This site poses a mixed chemical problem: oily side chains lie along an exposed strand edge, with arginines and a few acidic residues around them. A binder has to reconcile nonpolar packing, backbone hydrogen bonding and charge within a small area. The target is coenzyme PQQ synthesis protein D from Pelotomaculum.

Target sequence: MKPDSRYALRAGTRFRHEDFGGIVYQRDADRLHIIRSRLAVRLLTLAGTGTVNEIAAGLAAGSSNEKAVRDRVLEALCRLEELGIIYEIQHLDNAAEGAGMPDLADHRQV

The binder is a 63-residue miniprotein with three helices and a strand near its C-terminus.

Starting binder sequence: SIEEYRKELRELLKKATNKKAIAFIVLIILAVDENGRPPTEEELKELMKKAEKIEVTIIDEDD

This is the structural model for those sequences.
Amino acid sequence: MKPDSRYALRAGTRFRHEDFGGIVYQRDADRLHIIRSRLAVRLLTLAGTGTVNEIAAGLAAGSSNEKAVRDRVLEALCRLEELGIIYEIQHLDNAAEGAGMPDLADHRQV
Amino acid sequence: SIEEYRKELRELLKKATNKKAIAFIVLIILAVDENGRPPTEEELKELMKKAEKIEVTIIDEDD
Repeated sequence: MKPDSRYALRAGTRFRHEDFGGIVYQRDADRLHIIRSRLAVRLLTLAGTGTVNEIAAGLAAGSSNEKAVRDRVLEALCRLEELGIIYEIQHLDNAAEGAGMPDLADHRQV
Repeated sequence: SIEEYRKELRELLKKATNKKAIAFIVLIILAVDENGRPPTEEELKELMKKAEKIEVTIIDEDD
């Protein structure tokens, strides 16, 4: 999964929080995932709120080892994608438009 | 009460290790959420058959 992409739950995927973590159910695929990883629950909750980089940076902020947190985030996202729970939005959208946020670009890009 | 029923289902889910039992319990929880009542006996039979076909994965904290 690319760091500048977004991710979302696959269509027809139900995610619900539980006190032990979460439940992911994909009725059309006959798949059920029991989520006990707090990180995985956080990542599923944050789906669609930012890019992989933005979400990883937010979760790593203030930690004593930001690289280790970022690496765990990337590994967890790859696992969730491999299981078919999330997908990379870049494959569903025409992502050819712009390399960034052009109306803010003067101060952000430099 | 329906709240006690849901609570018992959640407790069973926490203790379950058999993947088919896990799937069955989750299907019951989802049916209760959708219908606001416990499943009938006939509905339970159908959920059990569905549970036999469900692929279950557990994502643990150690990941």

All structures and effects here come from comparing computer predictions, not from measurements. Mutations are always in the binder, and target residues are labelled as such. Each step is compared with the working design, the best one so far.

## Step 1

What does L13M+I54V+E61K do, spanning helix 1 and the loops flanking the strand?

Result: Computed binding is about the same, and the starting design stays. M13 touches target F20 as leucine did, while the shorter V54 loses target Y25 and L32. K61 trades a salt bridge with target R38 for contact with target R36. New contacts elsewhere may offset these losses.

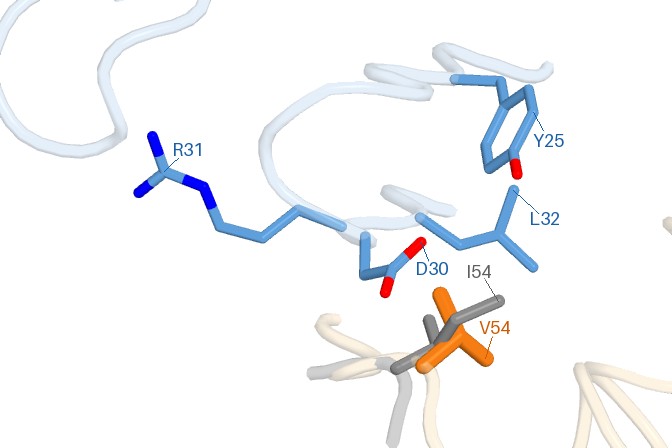
I54V beside target Y25, D30, R31 and L32, with the old side chain gray, the new one orange and target residues blue. Throughout, dashed lines are the polar contacts of just the one model drawn; a bond that most other predictions lack is treated as absent in the text.

## Step 2

How does D33V+I59M, in helix 2 and the strand, fare?

Result: The modelled interface holds level, so neither mutation is kept. V33 cannot form aspartate's salt bridge with target R16. M59 retains its backbone hydrogen bonds and contact with target I35, exchanging target L83 for A40, R79 and L80. A loss and a gain may be cancelling.

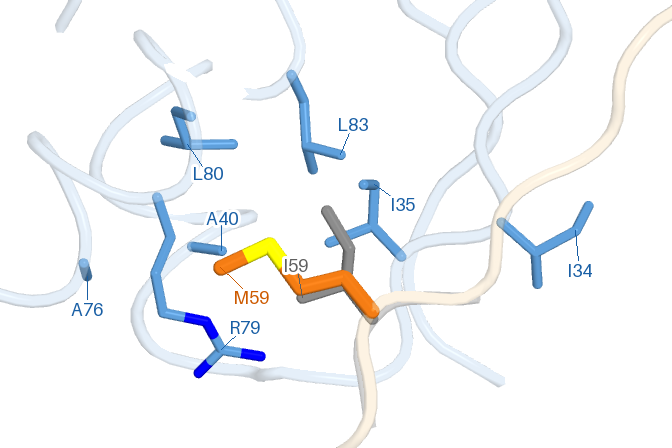
I59M among target I35, A40, R79, L80 and L83.

## Step 3

What follows from K14R+V56W+E61W, in helix 1, the strand and the tail?

Result: The set is expected to reduce affinity sharply and is dropped. Binder R14 loses lysine's salt bridge with target D19 and its contact with target F20. Both tryptophans reach more of the target, but W61 gives up the salt bridge to target R38, and binder E55 loses its backbone bond to target D30. The added bulk may disturb strand pairing.

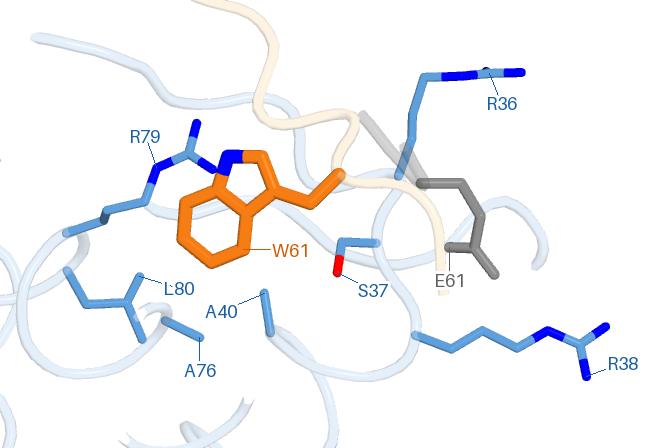
E61W with target S37, R38, A40, A76, R79 and L80.

## Step 4

What happens with L13M+E34D+E61K, in helix 1, helix 2 and the tail?

Result: Computed binding goes up, and this becomes the working design. E34 had no stable partner, whereas the shorter D34 forms a salt bridge with target R14. M13 and K61 behave as in step 1, and binder D62 gains a hydrogen bond to target S37. The comparison with step 1 points toward D34, though it does not isolate it.

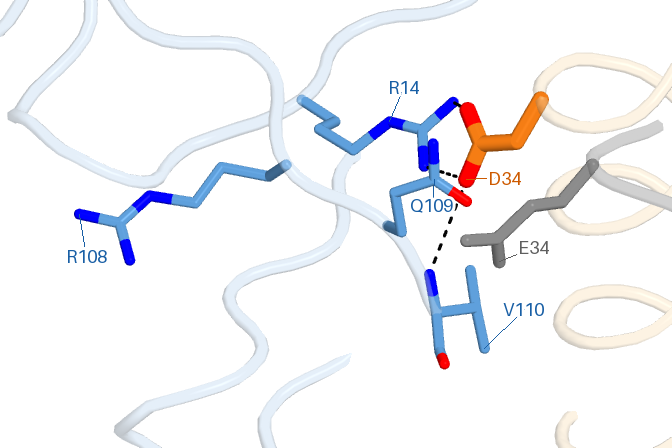
E34D near target R14 and V110.

## Step 5

How does K50L+E55S, in helix 3 and the strand, compare?

Result: Predicted affinity hardly moves, and the working design stands. Position 50 only grazes the target as either lysine or leucine. S55 keeps glutamate's hydrogen bonds to target D30 and L32, which run between backbones and need no particular side chain.

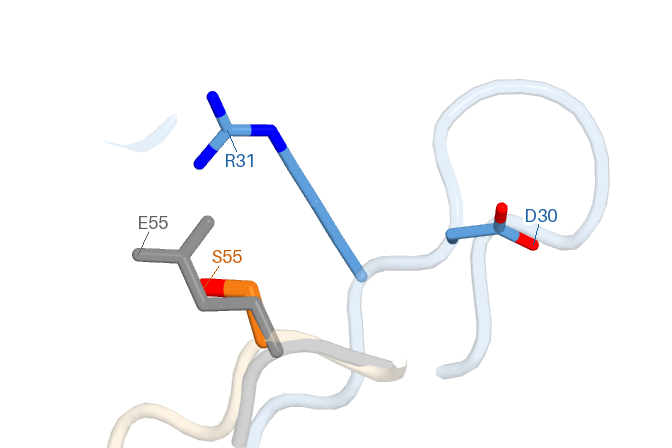
E55S beside target D30 and R31.

## Step 6

What is the effect of L30M+I54V+E55D, in helix 2 and around the start of the strand?

Result: The modelled interface deteriorates greatly, and the set is discarded. M30 keeps target Y25 but loses leucine's contact with target R14. V54 shifts from target Y25 to D30, R31 and L32, while D55 preserves the backbone bonds. The salt bridge from binder K14 to target D19 also disappears. Since step 1 tolerated I54V, suspicion leans toward the other two.

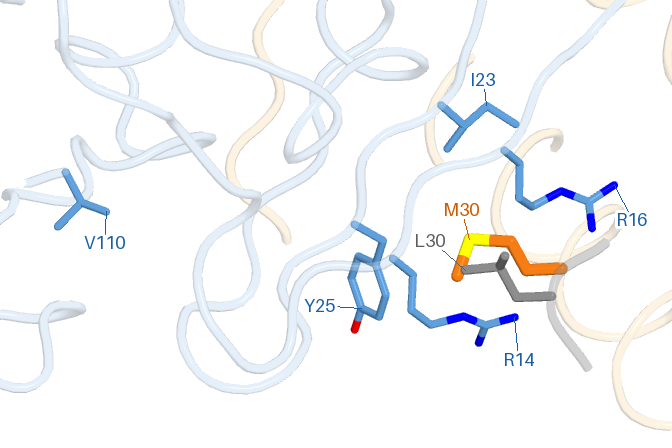
L30M among target R14, R16, I23 and Y25.

## Step 7

What does I59M+D63Q, in the strand and at the C-terminus, bring?

Result: This pair is expected to enhance affinity and joins the working design. Flexible M59 keeps target I35 and swaps target L83 for A40 and R79. Q63 brushes target R72, where aspartate had no stable contact, and binder R10 and I29 settle against target F20. Methionine's reach is a plausible cause, but its share cannot be separated from that of Q63.

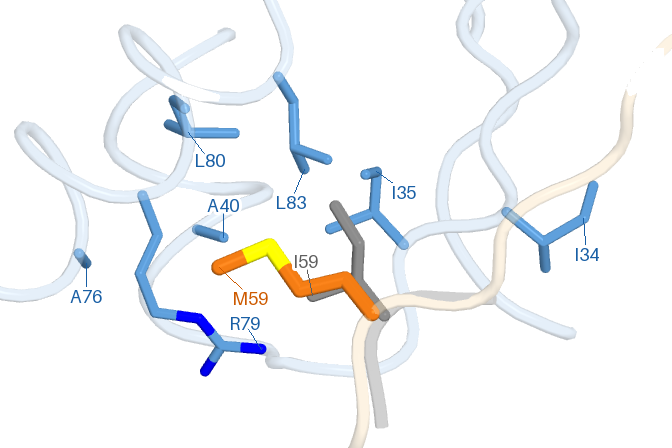
I59M with target I35, A40, R79 and L83.

## Step 8

What comes of V26A+I54V, in helix 2 and the loop before the strand?

Result: Computed binding is essentially unchanged, and the pair is left out. A26 still touches target I23 and L32, while V54 exchanges target Y25 for R31. Binder L30 now also reaches target I23 and R16, perhaps compensating for the trimmed side chains.

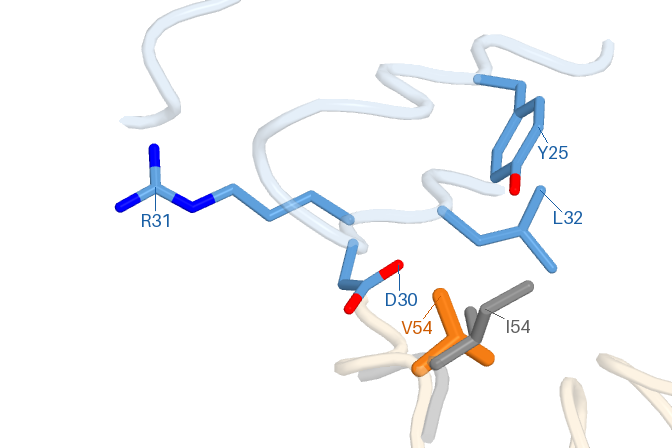
I54V next to target Y25, D30, R31 and L32.

## Step 9

How does the interface respond to M13Q+I22T, in helices 1 and 2?

Result: Computed binding goes down steeply, so both are rejected. Q13 still meets target F20, but T22 retains little of isoleucine's contact with target I34. Binder R10 and I29 also leave target F20. Polar groups probably suit this oily patch poorly, since burying them costs hydrogen bonds to water.

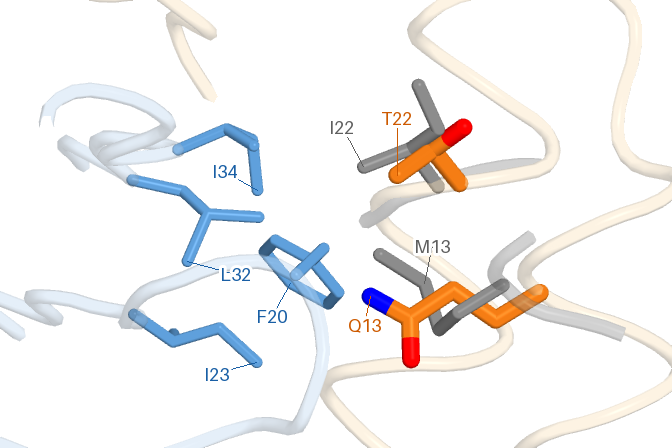
M13Q+I22T facing target F20, I23, L32 and I34.

## Step 10

What does R10F+L30F+K53Q do, with one mutation in each helix?

Result: The modelled interface deteriorates badly, and the set is not kept. F10 adds target E18 to its F20 contact, F30 adds target R16 and I23, and Q53 loosens its contact with target D30. Two salt bridges vanish: binder K14 to target D19, and binder D33 to target R14. The rings may displace neighbouring charge pairs.

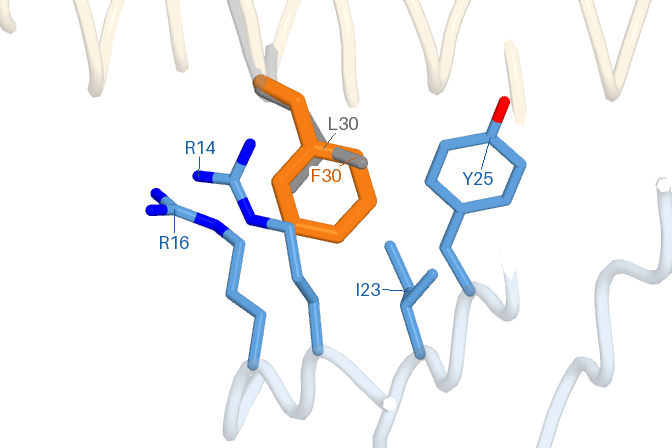
L30F against target R14, R16, I23 and Y25.

## Step 11

How does R6L+K53R+D62N, in helix 1, helix 3 and the tail, turn out?

Result: Predicted affinity falls, leaving the working design in place. L6 removes a positive charge near target R16, and R53 gains a salt bridge with target D30, both seemingly helpful. However, N62 loses aspartate's hydrogen bonds to target S37 and L39 and its salt bridge with target R72. Binder R10 and E11 also approach like charges, target R16 and D19 respectively.

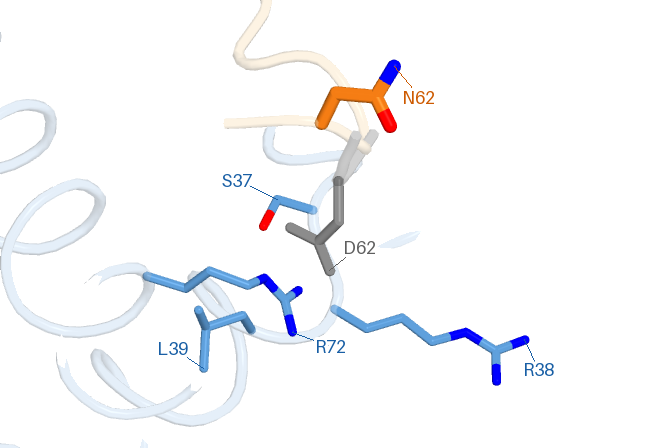
D62N near target S37, R38, L39 and R72.

## Step 12

What happens when D60N+D62N neutralizes two tail residues?

Result: Computed binding stays about level, and the pair is not adopted. N62 again loses its contacts, and N60 gives up a backbone bond to target S37, although binder Q63 gains a hydrogen bond to that residue. The tail seems adaptable, so losing the D62 contacts may not by itself explain step 11.

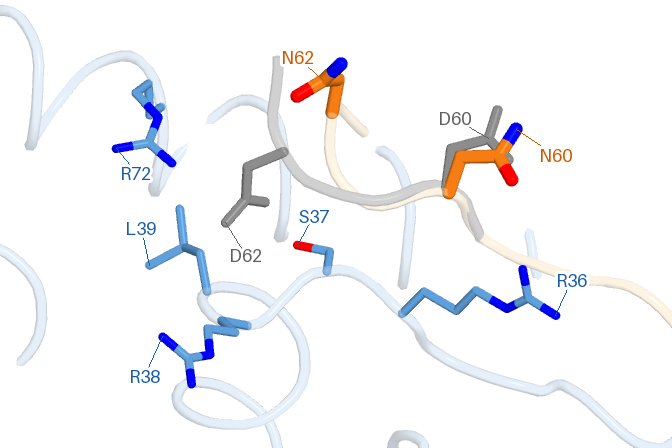
D60N+D62N alongside target R36, S37, L39 and R72.

## Step 13

What is the outcome of M13W+V26L+D33N, in helices 1 and 2?

Result: A large drop in affinity is predicted, and none is retained. W13 and L26 each touch both target F20 and I34, while binder I22 loses target I34, which suggests crowding. N33 replaces salt bridges to target R14 and R16 with a hydrogen bond to the latter. Binder K14 also loses its salt bridge with target D19.

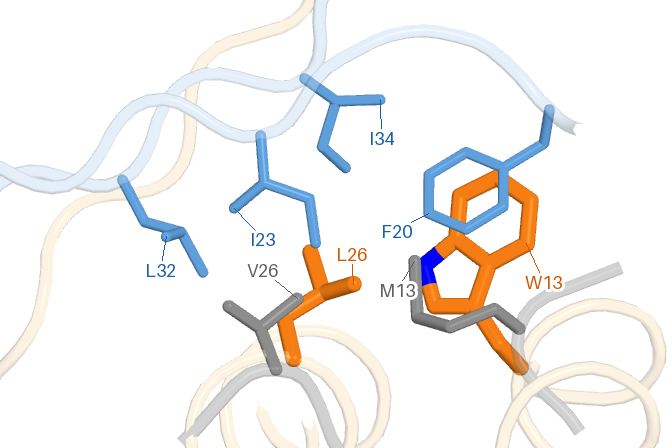
M13W+V26L with target F20, I23, L32 and I34.

## Step 14

How does R10M+I58W, in helix 1 and the strand, perform?

Result: Computed binding goes down, and the pair is set aside. M10 keeps target F20 and adds E18. W58 moves from target R36 to I34, possibly displacing binder I22, which loses that contact. Binder I29 also leaves target F20, and binder D33 loses its salt bridge with target R14.

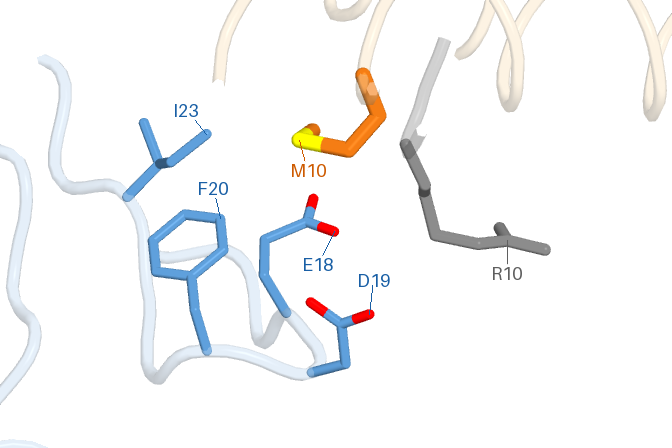
R10M beside target E18, D19, F20 and I23.

## Step 15

What follows from L30F+K53R+E55G, in helix 2, helix 3 and the strand?

Result: The set is expected to reduce affinity greatly and is discarded. R53 again pairs with target D30, and G55 keeps the backbone bonds, though glycine generally destabilizes strands. As in step 10, F30 spreads onto target R16 and I23 while binder D33 loses its bridge to target R14. The repeat casts suspicion on the ring without isolating it.

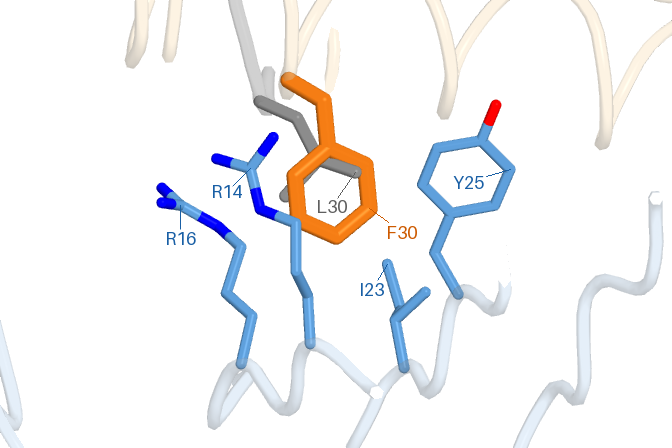
L30F among target R14, R16, I23 and Y25.

## Step 16

What does A23E+V26T do within helix 2?

Result: The modelled interface deteriorates markedly, so the working design remains. E23, like alanine, only skims target L32. T26 keeps target I23 and L32 and adds I34, while binder L27 loses target Y25. The contacts explain little of so large a drop; placing a charge and a hydroxyl against nonpolar residues is a likely cost.

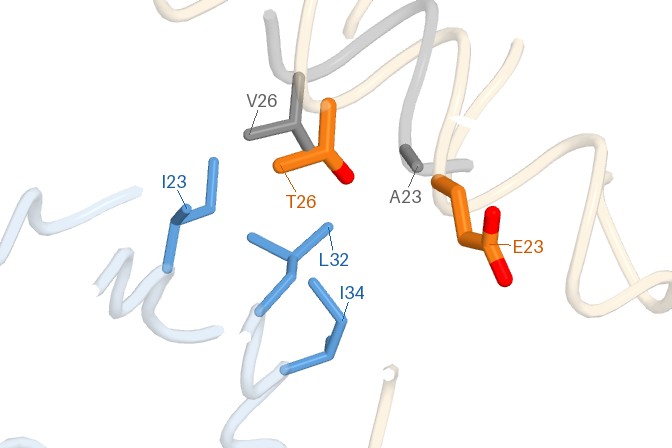
A23E+V26T facing target I23, L32 and I34.

## Step 17

How does K14Y+I22L+K61Q, in helix 1, helix 2 and the tail, compare?

Result: Computed binding declines, and the set is not carried forward. Y14 trades the salt bridge with target D19 for hydrogen bonds to target E18 and the D19 backbone. L22 still meets target I34, and Q61 shifts from target R36 to S37 and R38. Binder R10 and I29 leave target F20, and binder D33 loses its bridge to target R14, losses that may outweigh the new bonds.

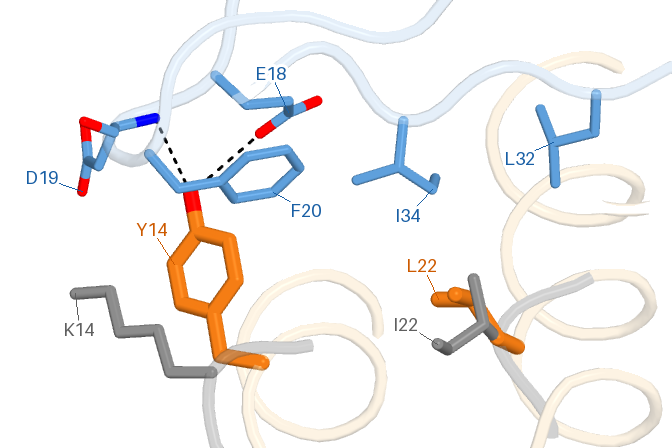
K14Y+I22L near target E18, D19, F20 and I34.

## The resulting design

The best design overall comes from step 7 and carries L13M+E34D+I59M+E61K+D63Q. Its interface is predicted with confidence, and its computed binding is far better than that of the start.

Final binder sequence: SIEEYRKELRELMKKATNKKAIAFIVLIILAVDDNGRPPTEEELKELMKKAEKIEVTIMDKDQ

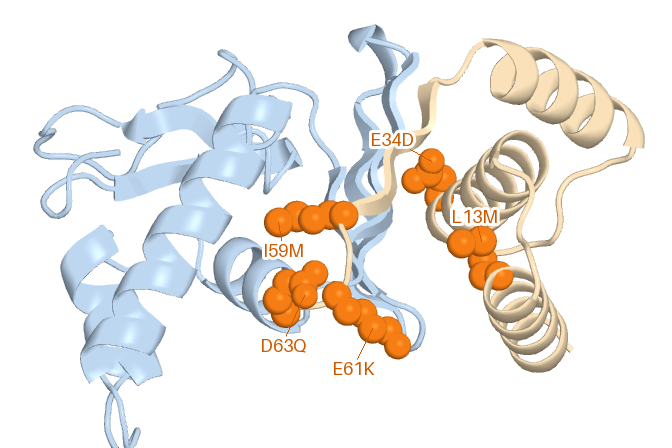
The final complex, with the target pale blue, the binder pale orange and side chains that differ from the start as orange spheres.

## What this target wants

The predictions favor a strand in which binder positions 55, 57 and 59 pair with the target backbone from D30 to R36. Methionine at 59, reaching target I35, A40 and R79, belongs to the best design.

They also favor moderately sized nonpolar side chains over the oily patch: binder M13 and I29 at target F20, I22 at target I34, V26 at target I23 and L32, and L27 and L30 at target Y25. At the rim, they favor complementary charges, with binder D33 and D34 meeting target R14, D33 also meeting target R16, and binder K14 meeting target D19. Positions 50, 54, 60 and 62 appear more forgiving.

Because mutations came in groups, the warnings are inferences. The predictions disfavor sets that put polar residues at binder positions 13, 22, 23 or 26, aromatic rings at 13, 30, 56 or 58, or a replacement for K14. Extra contacts from bulky side chains repeatedly fail to raise computed binding when existing packing and salt bridges are lost.